User: The target is a DUF1934 domain-containing protein from Mycoplasmopsis californica, possibly just one domain of it. What kind of site does it offer this 67-residue minibinder?

Target sequence: MIIKFKSIALQNGQEHIANFKAEAEFYSETIEQDGEKIDYKIISFSDPDNNLKTKIELNPKSININNNVATVQLRLKKTHNKTVVYNPHGELRFKSYLYKTKFRDNVFNFEYELLTQDNDPIGTFKIDIELVD

Starting binder: SERIEELIKEIRELRERLIELAEKHGFSLNHQLILAVLGAVDLKFSEEEYEIMLFMAKSYIKELESQ

The two are predicted to dock like this:
Amino acid sequence: MIIKFKSIALQNGQEHIANFKAEAEFYSETIEQDGEKIDYKIISFSDPDNNLKTKIELNPKSININNNVATVQLRLKKTHNKTVVYNPHGELRFKSYLYKTKFRDNVFNFEYELLTQDNDPIGTFKIDIELVD
Amino acid sequence: SERIEELIKEIRELRERLIELAEKHGFSLNHQLILAVLGAVDLKFSEEEYEIMLFMAKSYIKELESQ
């Protein structure tokens, strides 16, 4: 399958757009998370920058994005403090807020914000994903 | 502190260079995240966190220049 990925990042009045296609795996998995079973749709593709996979776990209330650069954790309409950006000698930790999700068929849209530990916003991200054969 | 001010200045300069390189080569999801983190440089971080941000900027430049 092919992932068609678009992300609009807005920071300090500036927009930066990522827009790409990649070969992807698409499957479903039920994961136990904090004593609750959550059904995820999972998209896995190779990151064009480093040959390591990016895994996106999608549920309308809970989204996780994982790769070698970051773990981004999003929870619908909750300030969630589990997002981490990695480097060899340390980590930067951020809060997140998932504003909305719209999932239908093989189309996944969501919008979130990242914040510092002092609750200062650092950017807003609008994500549009389509899976095509 | 003087060290923090030096870090902030260098991070800003490297971020501007990263934007130029990414516009030339295309943006990935990771590139956007890194640029957003570096663009928050004017917010309050510890000296250690600024050092982490500087290392990220240098590493990302090296990665893009190798493409």

Reply: The site consists mostly of beta strands, with some adjoining loops, and mixes hydrophobic side chains with polar ones. The binder meets it chiefly through the second of its three helices, with further contacts from the other two helices and the connecting loops. All the structures and effects on binding described here come from computational prediction, and none from laboratory measurement.

User: With the starting binder as the template, meaning the best design so far, what does F45L do?

Reply: F45L is expected to hurt binding, so the template keeps Phe45. This residue lies in the binder's loop between helices 2 and 3 and rests against target Thr116. Leucine finds no steady partner there, and binder Ala40 loses its contact with target Ile122 while binder Ala36 picks one up. The smaller side chain probably cannot span the gap as the ring does.

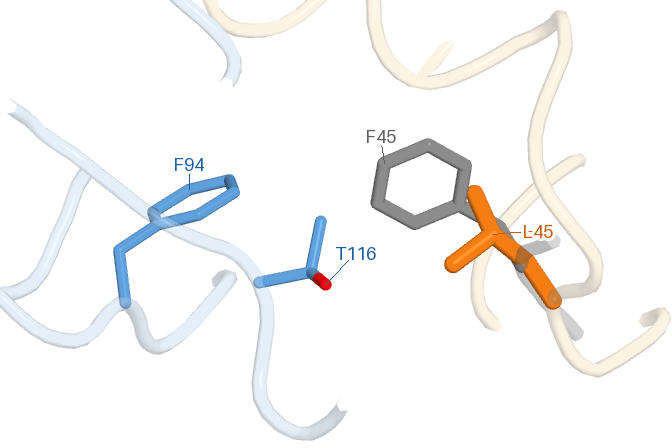
F45L is shown near target Phe94 and Thr116, with the old side chain in gray, the new one in orange and target residues in blue. Each close-up shows one of several predicted models, with close polar atoms joined by dashes; the text counts only contacts that most of the models share.

User: What about F45Y at the same position?

Reply: This design is also predicted to bind more weakly, and Phe45 stays. Where phenylalanine leans on target Thr116, tyrosine only grazes target Phe94, Thr116 and Ile122. An aromatic ring alone seems insufficient, perhaps because the added hydroxyl is hard to accommodate beside this largely nonpolar patch.

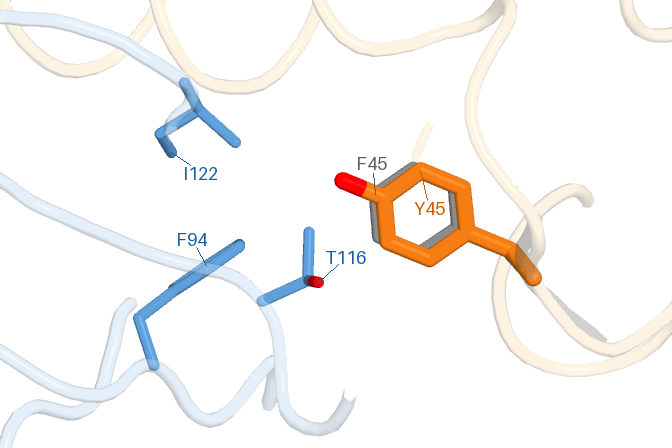
F45Y is shown with target Phe94, Thr116 and Ile122.

User: How does L29Y, in helix 2, fare?

Reply: L29Y is predicted to be beneficial, and this design becomes the template. Leucine contacts only Phe5 of the target. Tyrosine keeps that contact, reaches target Ile65, Phe125 and Ile127, and forms a hydrogen bond to target Tyr112. The likely explanation is that the ring fills a hydrophobic recess while its hydroxyl finds a polar partner. Elsewhere, binder Ala36 gains contact with target Ile122, while binder Leu33 and Phe45 lose theirs with target Val85 and Thr116, respectively.

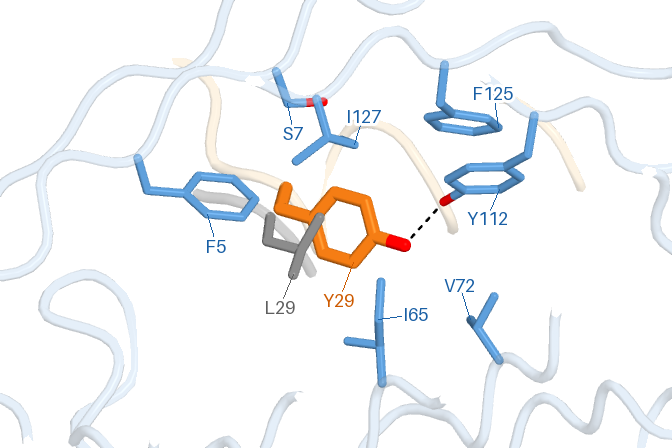
L29Y is shown among target Phe5, Ile65, Tyr112, Phe125 and Ile127.

User: And N30D, at the neighboring position?

Reply: The prediction for N30D is neutral, so it is not carried forward. Aspartate, like asparagine, hydrogen bonds to target Asn67 and lies against target Val69. The two side chains have nearly the same shape, and the added negative charge brings no apparent gain or cost.

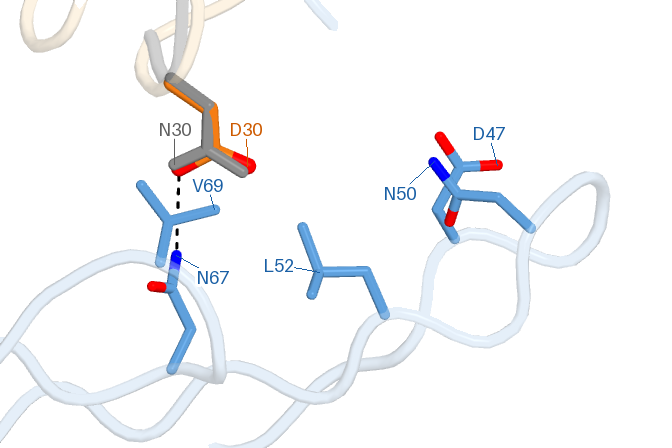
N30D is shown with target Asp47, Asn50, Leu52, Asn67 and Val69.

User: What happens with I52L in helix 3?

Reply: Predicted binding stays about the same, and the template retains Ile52. Both isomers sit against target His89, Gly90 and Leu92, where a loop runs into a strand. That surface seems indifferent to where the side chain branches.

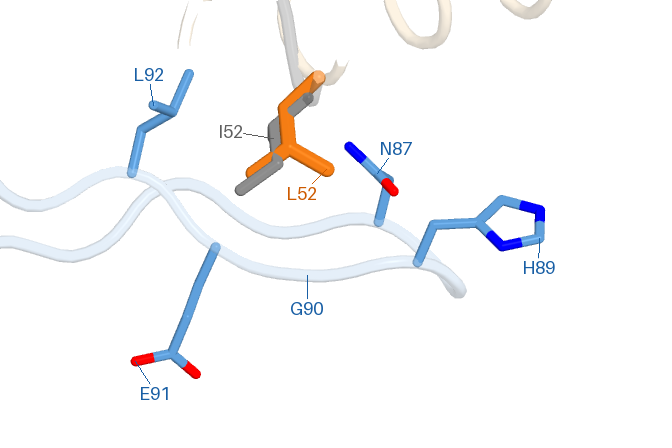
I52L is shown beside target His89, Gly90 and Leu92.

User: What is the effect of K44F, in the loop before helix 3?

Reply: K44F is expected neither to help nor to hurt, leaving the template unchanged. Lysine only brushes target Asp118, and phenylalanine does the same. Opposite charges can attract, but this pair is probably too loosely associated to matter, and the ring finds no new surface to cover.

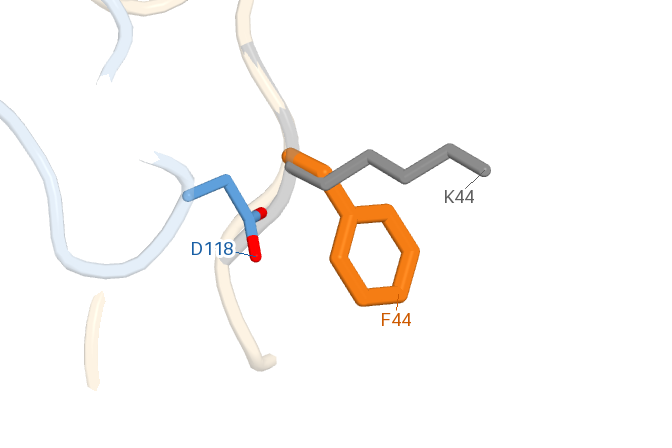
K44F is shown near target Asp118.

User: How does a design with F55I compare?

Reply: It is predicted to bind about as tightly as the template, which keeps Phe55. From helix 3, the phenylalanine ring spans target Asn87, Pro88 and His89. Isoleucine retains only His89, while binder Val37 gains contact with target Val85. Either the ring's wider coverage contributes little or the gain elsewhere offsets its loss.

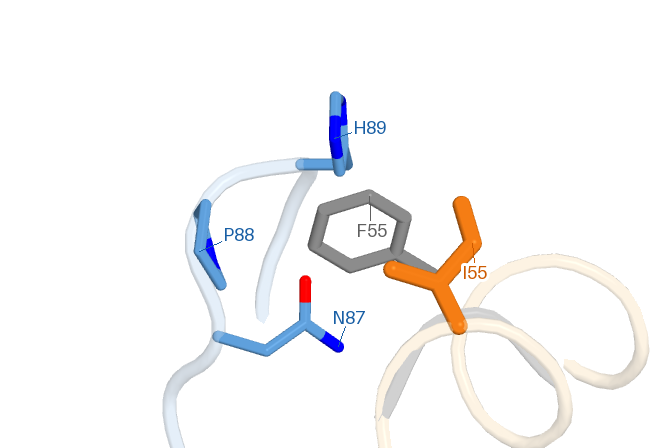
F55I is shown with target Asn87, Pro88 and His89.

User: Back in helix 2, what does V37A do?

Reply: V37A is predicted to be deleterious, so Val37 stays. Both valine and alanine contact target Phe94. Binder Ala36 loses target Ile122, while binder Met53 and Met56 gain target Leu92, so the contacts alone do not clearly explain the result. Removing two methyl groups plausibly leaves this hydrophobic part of the interface less well filled.

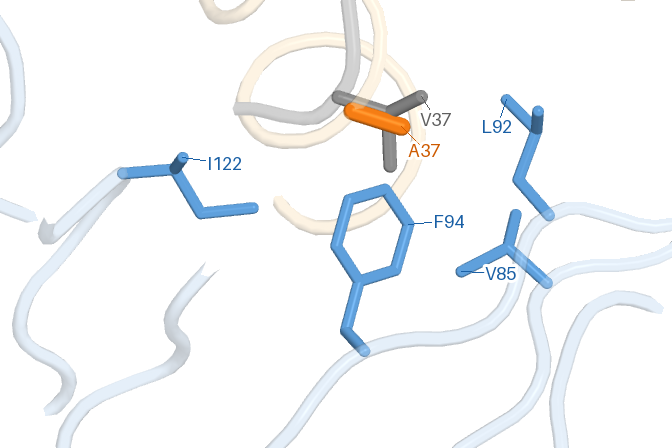
V37A is shown among target Val85, Leu92, Phe94 and Ile122.

User: And A36V, one residue earlier?

Reply: A36V is predicted to be neutral and is not adopted. Valine preserves alanine's contact with target Ile122 and the hydrogen bond from the binder backbone to target Gln11, and it also nestles against target Gln11 and Phe125. Binder Phe45 and Met56 gain target Thr116 and Leu92, respectively. Extra contacts therefore need not mean tighter predicted binding.

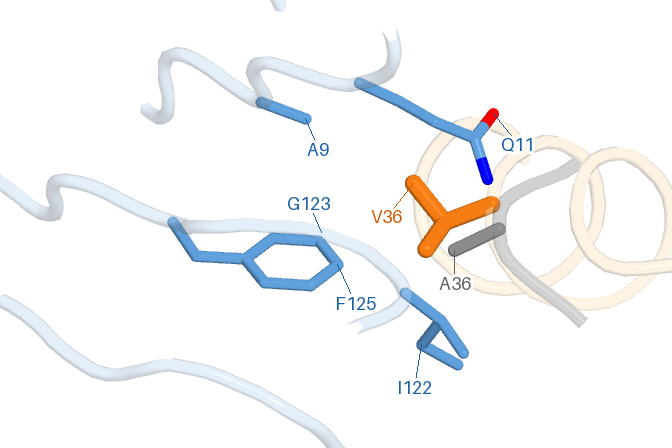
A36V is shown with target Gln11, Ile122 and Phe125.

User: What comes of G39K, also in helix 2?

Reply: Little change in binding is expected, so the template keeps Gly39. Glycine scarcely reaches target Gln11 and Asn12, whereas lysine lies along Gln11 and hydrogen bonds to target Gln14 and His16. Binder Phe45 regains target Thr116, but the backbone of binder Ala36 loses its hydrogen bond to target Gln11. That loss, along with the cost of immobilizing a flexible lysine, may cancel the gains.

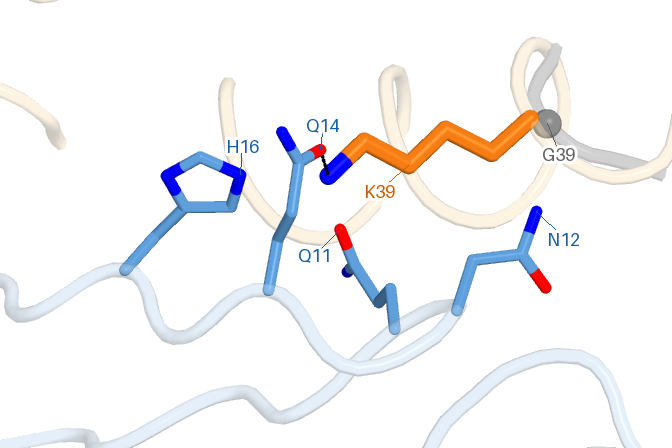
G39K is shown beside target Gln11, Asn12, Gln14 and His16.

User: What about A40L, next along the helix?

Reply: A40L is predicted to be strongly deleterious, and Ala40 stays. Alanine rests on target Ile122, and leucine extends to target Phe94 and Thr116 as well. Binder Ala36 loses its contact with Ile122, and the distant binder Gln67 gains a hydrogen bond to the backbone of target Asp49. These shifts suggest that leucine is too bulky for a close approach and pushes the binder out of position, even though it touches more of the target.

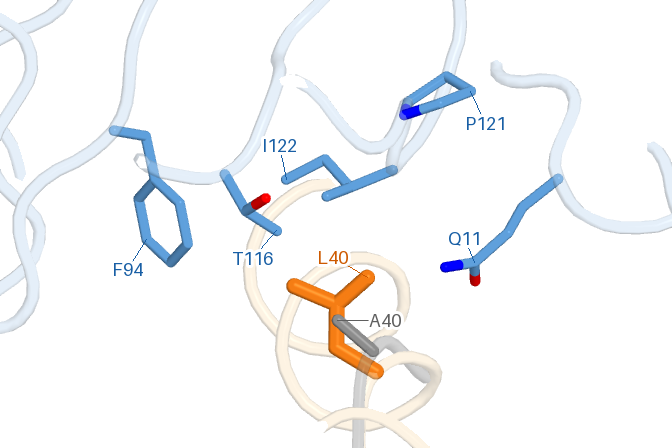
A40L is shown with target Phe94, Thr116 and Ile122.

User: Returning to binder position 36, how does A36Q fare?

Reply: The A36Q design is predicted to bind more tightly and becomes the template, with Tyr29 retained. The binder's backbone hydrogen bond to target Gln11 remains, and glutamine adds hydrogen bonds to the backbone of target Leu10 and Thr124. It trades alanine's contact with target Ile122 for Gln11, Gly123 and Phe125. Since valine here is neutral in the predictions, the benefit probably comes from an amide long enough to bridge two target strands, more than from bulk alone. Binder Ile19, Gln32 and Leu43 also gain target His16, Ala18 and Thr116, respectively, while binder Met56 draws back from target Val85.

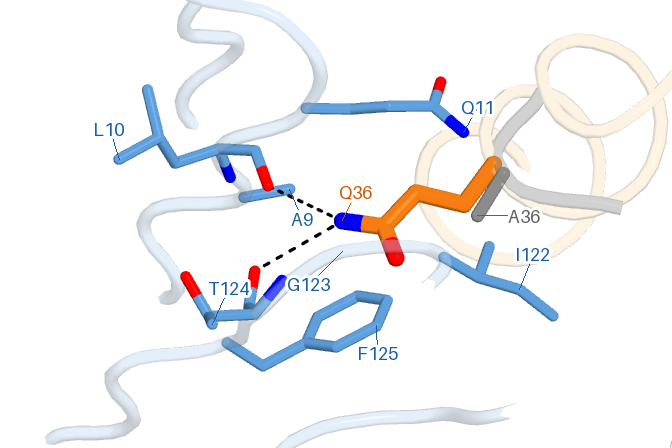
A36Q is shown among target Leu10, Gln11, Gly123, Thr124 and Phe125.

User: What does M56F do in helix 3?

Reply: M56F is predicted to be neutral, so Met56 remains. Methionine only skims target Val85 and Leu92, whereas phenylalanine settles against both, plus target Tyr86 and Asn87. The contacts do not explain why this broader coverage brings no advantage.

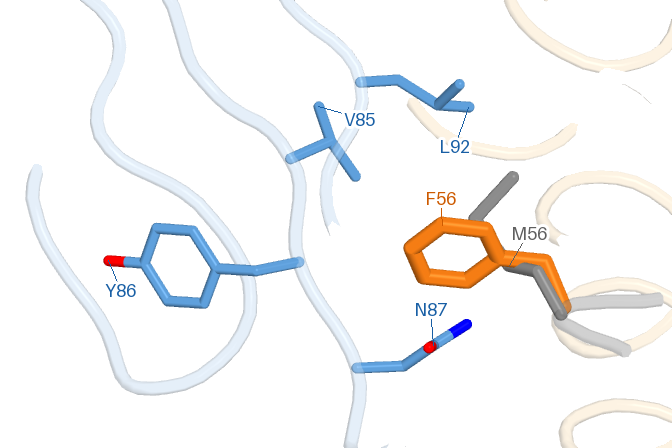
M56F is shown with target Val85, Tyr86, Asn87 and Leu92.

User: And the mutation F55M beside it?

Reply: Binding is expected to be much the same, and the template is unchanged. Phenylalanine touches target Pro88 and His89 in this template, while methionine touches only His89. Together with F55I, this suggests that the target loop accepts various nonpolar side chains and does not require a ring.

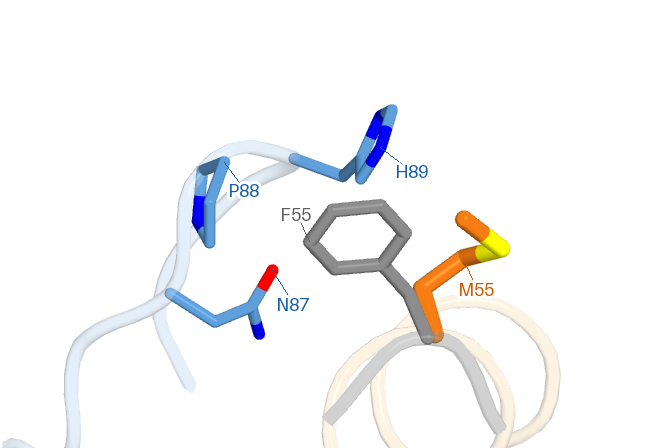
F55M is shown beside target Asn87, Pro88 and His89.

User: How does N30L, in helix 2, compare?

Reply: It makes no clear difference to predicted binding, so Asn30 stays. Leucine keeps the contact with target Val69 but cannot form asparagine's hydrogen bond to target Asn67. Meanwhile, binder Ser28 gains target Asp49, and binder Met53 and Met56 gain target Leu92. The hydrogen bond appears dispensable, or at least replaceable by other contacts.

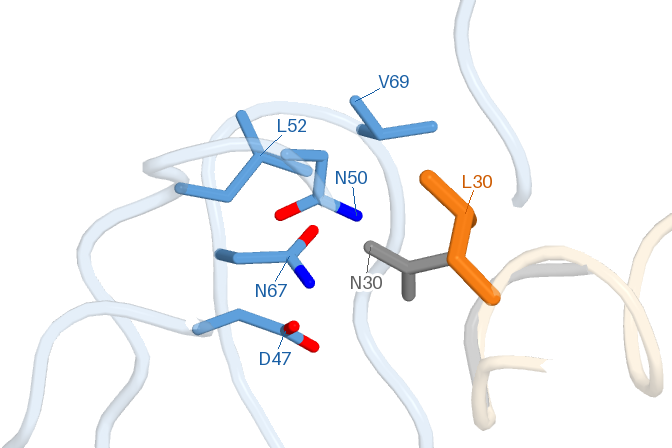
N30L is shown with target Asp47, Asn50, Leu52, Asn67 and Val69.

User: What happens with I19V in helix 1?

Reply: I19V is predicted to be neutral, and the template keeps Ile19. Either side chain rests against target His16, so isoleucine's extra carbon seems to add little.

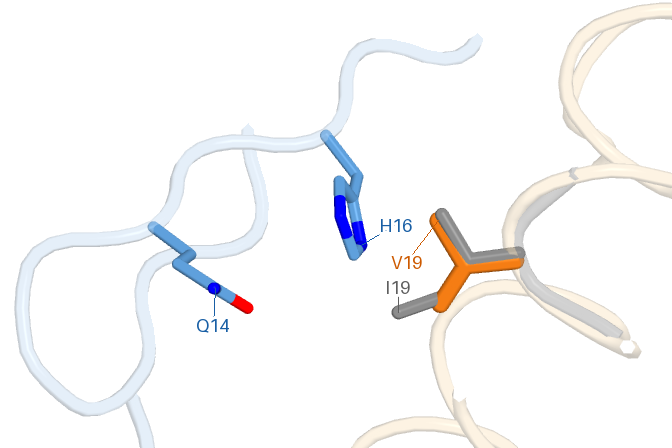
I19V is shown near target Gln14 and His16.

User: Which design is best overall?

Reply: The best carries L29Y and A36Q. It is predicted to bind far more tightly than the starting binder, and its interface is modelled with confidence.

Final binder: SERIEELIKEIRELRERLIELAEKHGFSYNHQLILQVLGAVDLKFSEEEYEIMLFMAKSYIKELESQ

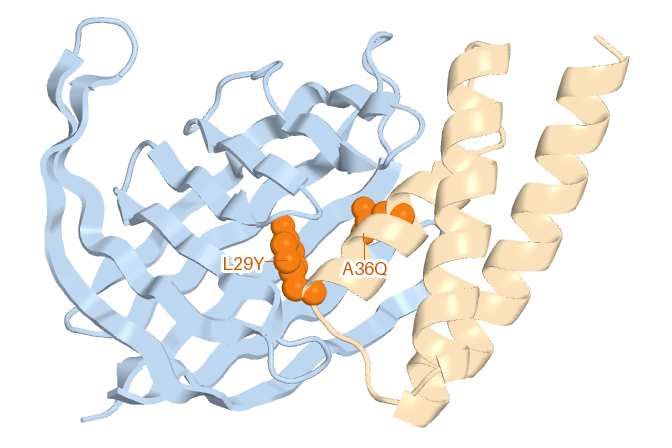
The whole final complex is shown with the target in pale blue, the binder in pale orange and the side chains changed by L29Y and A36Q as orange spheres.

User: So what does this target want from a binder?

Reply: The predictions favor a helix 2 whose side chains combine close packing with well-placed hydrogen bonds. At binder position 29, that means tyrosine, with its ring among target Phe5, Ile65, Phe125 and Ile127 and a hydrogen bond to Tyr112. At position 36, it means glutamine reaching the backbone of target Leu10 and Thr124. Binder Gln32 similarly engages the backbone of target Ser7 and His16, though no mutation tests its importance.

Around target Phe94, Thr116 and Ile122, the predictions favor a precise fit, with binder Val37, Ala40 and Phe45. They argue against shrinking Val37 to alanine, replacing Phe45 with leucine or tyrosine, and above all enlarging Ala40 to leucine. Binder positions 19, 30, 39, 44, 52, 55 and 56 tolerate the mutations tried, but none of these improves predicted binding, even when it adds contacts.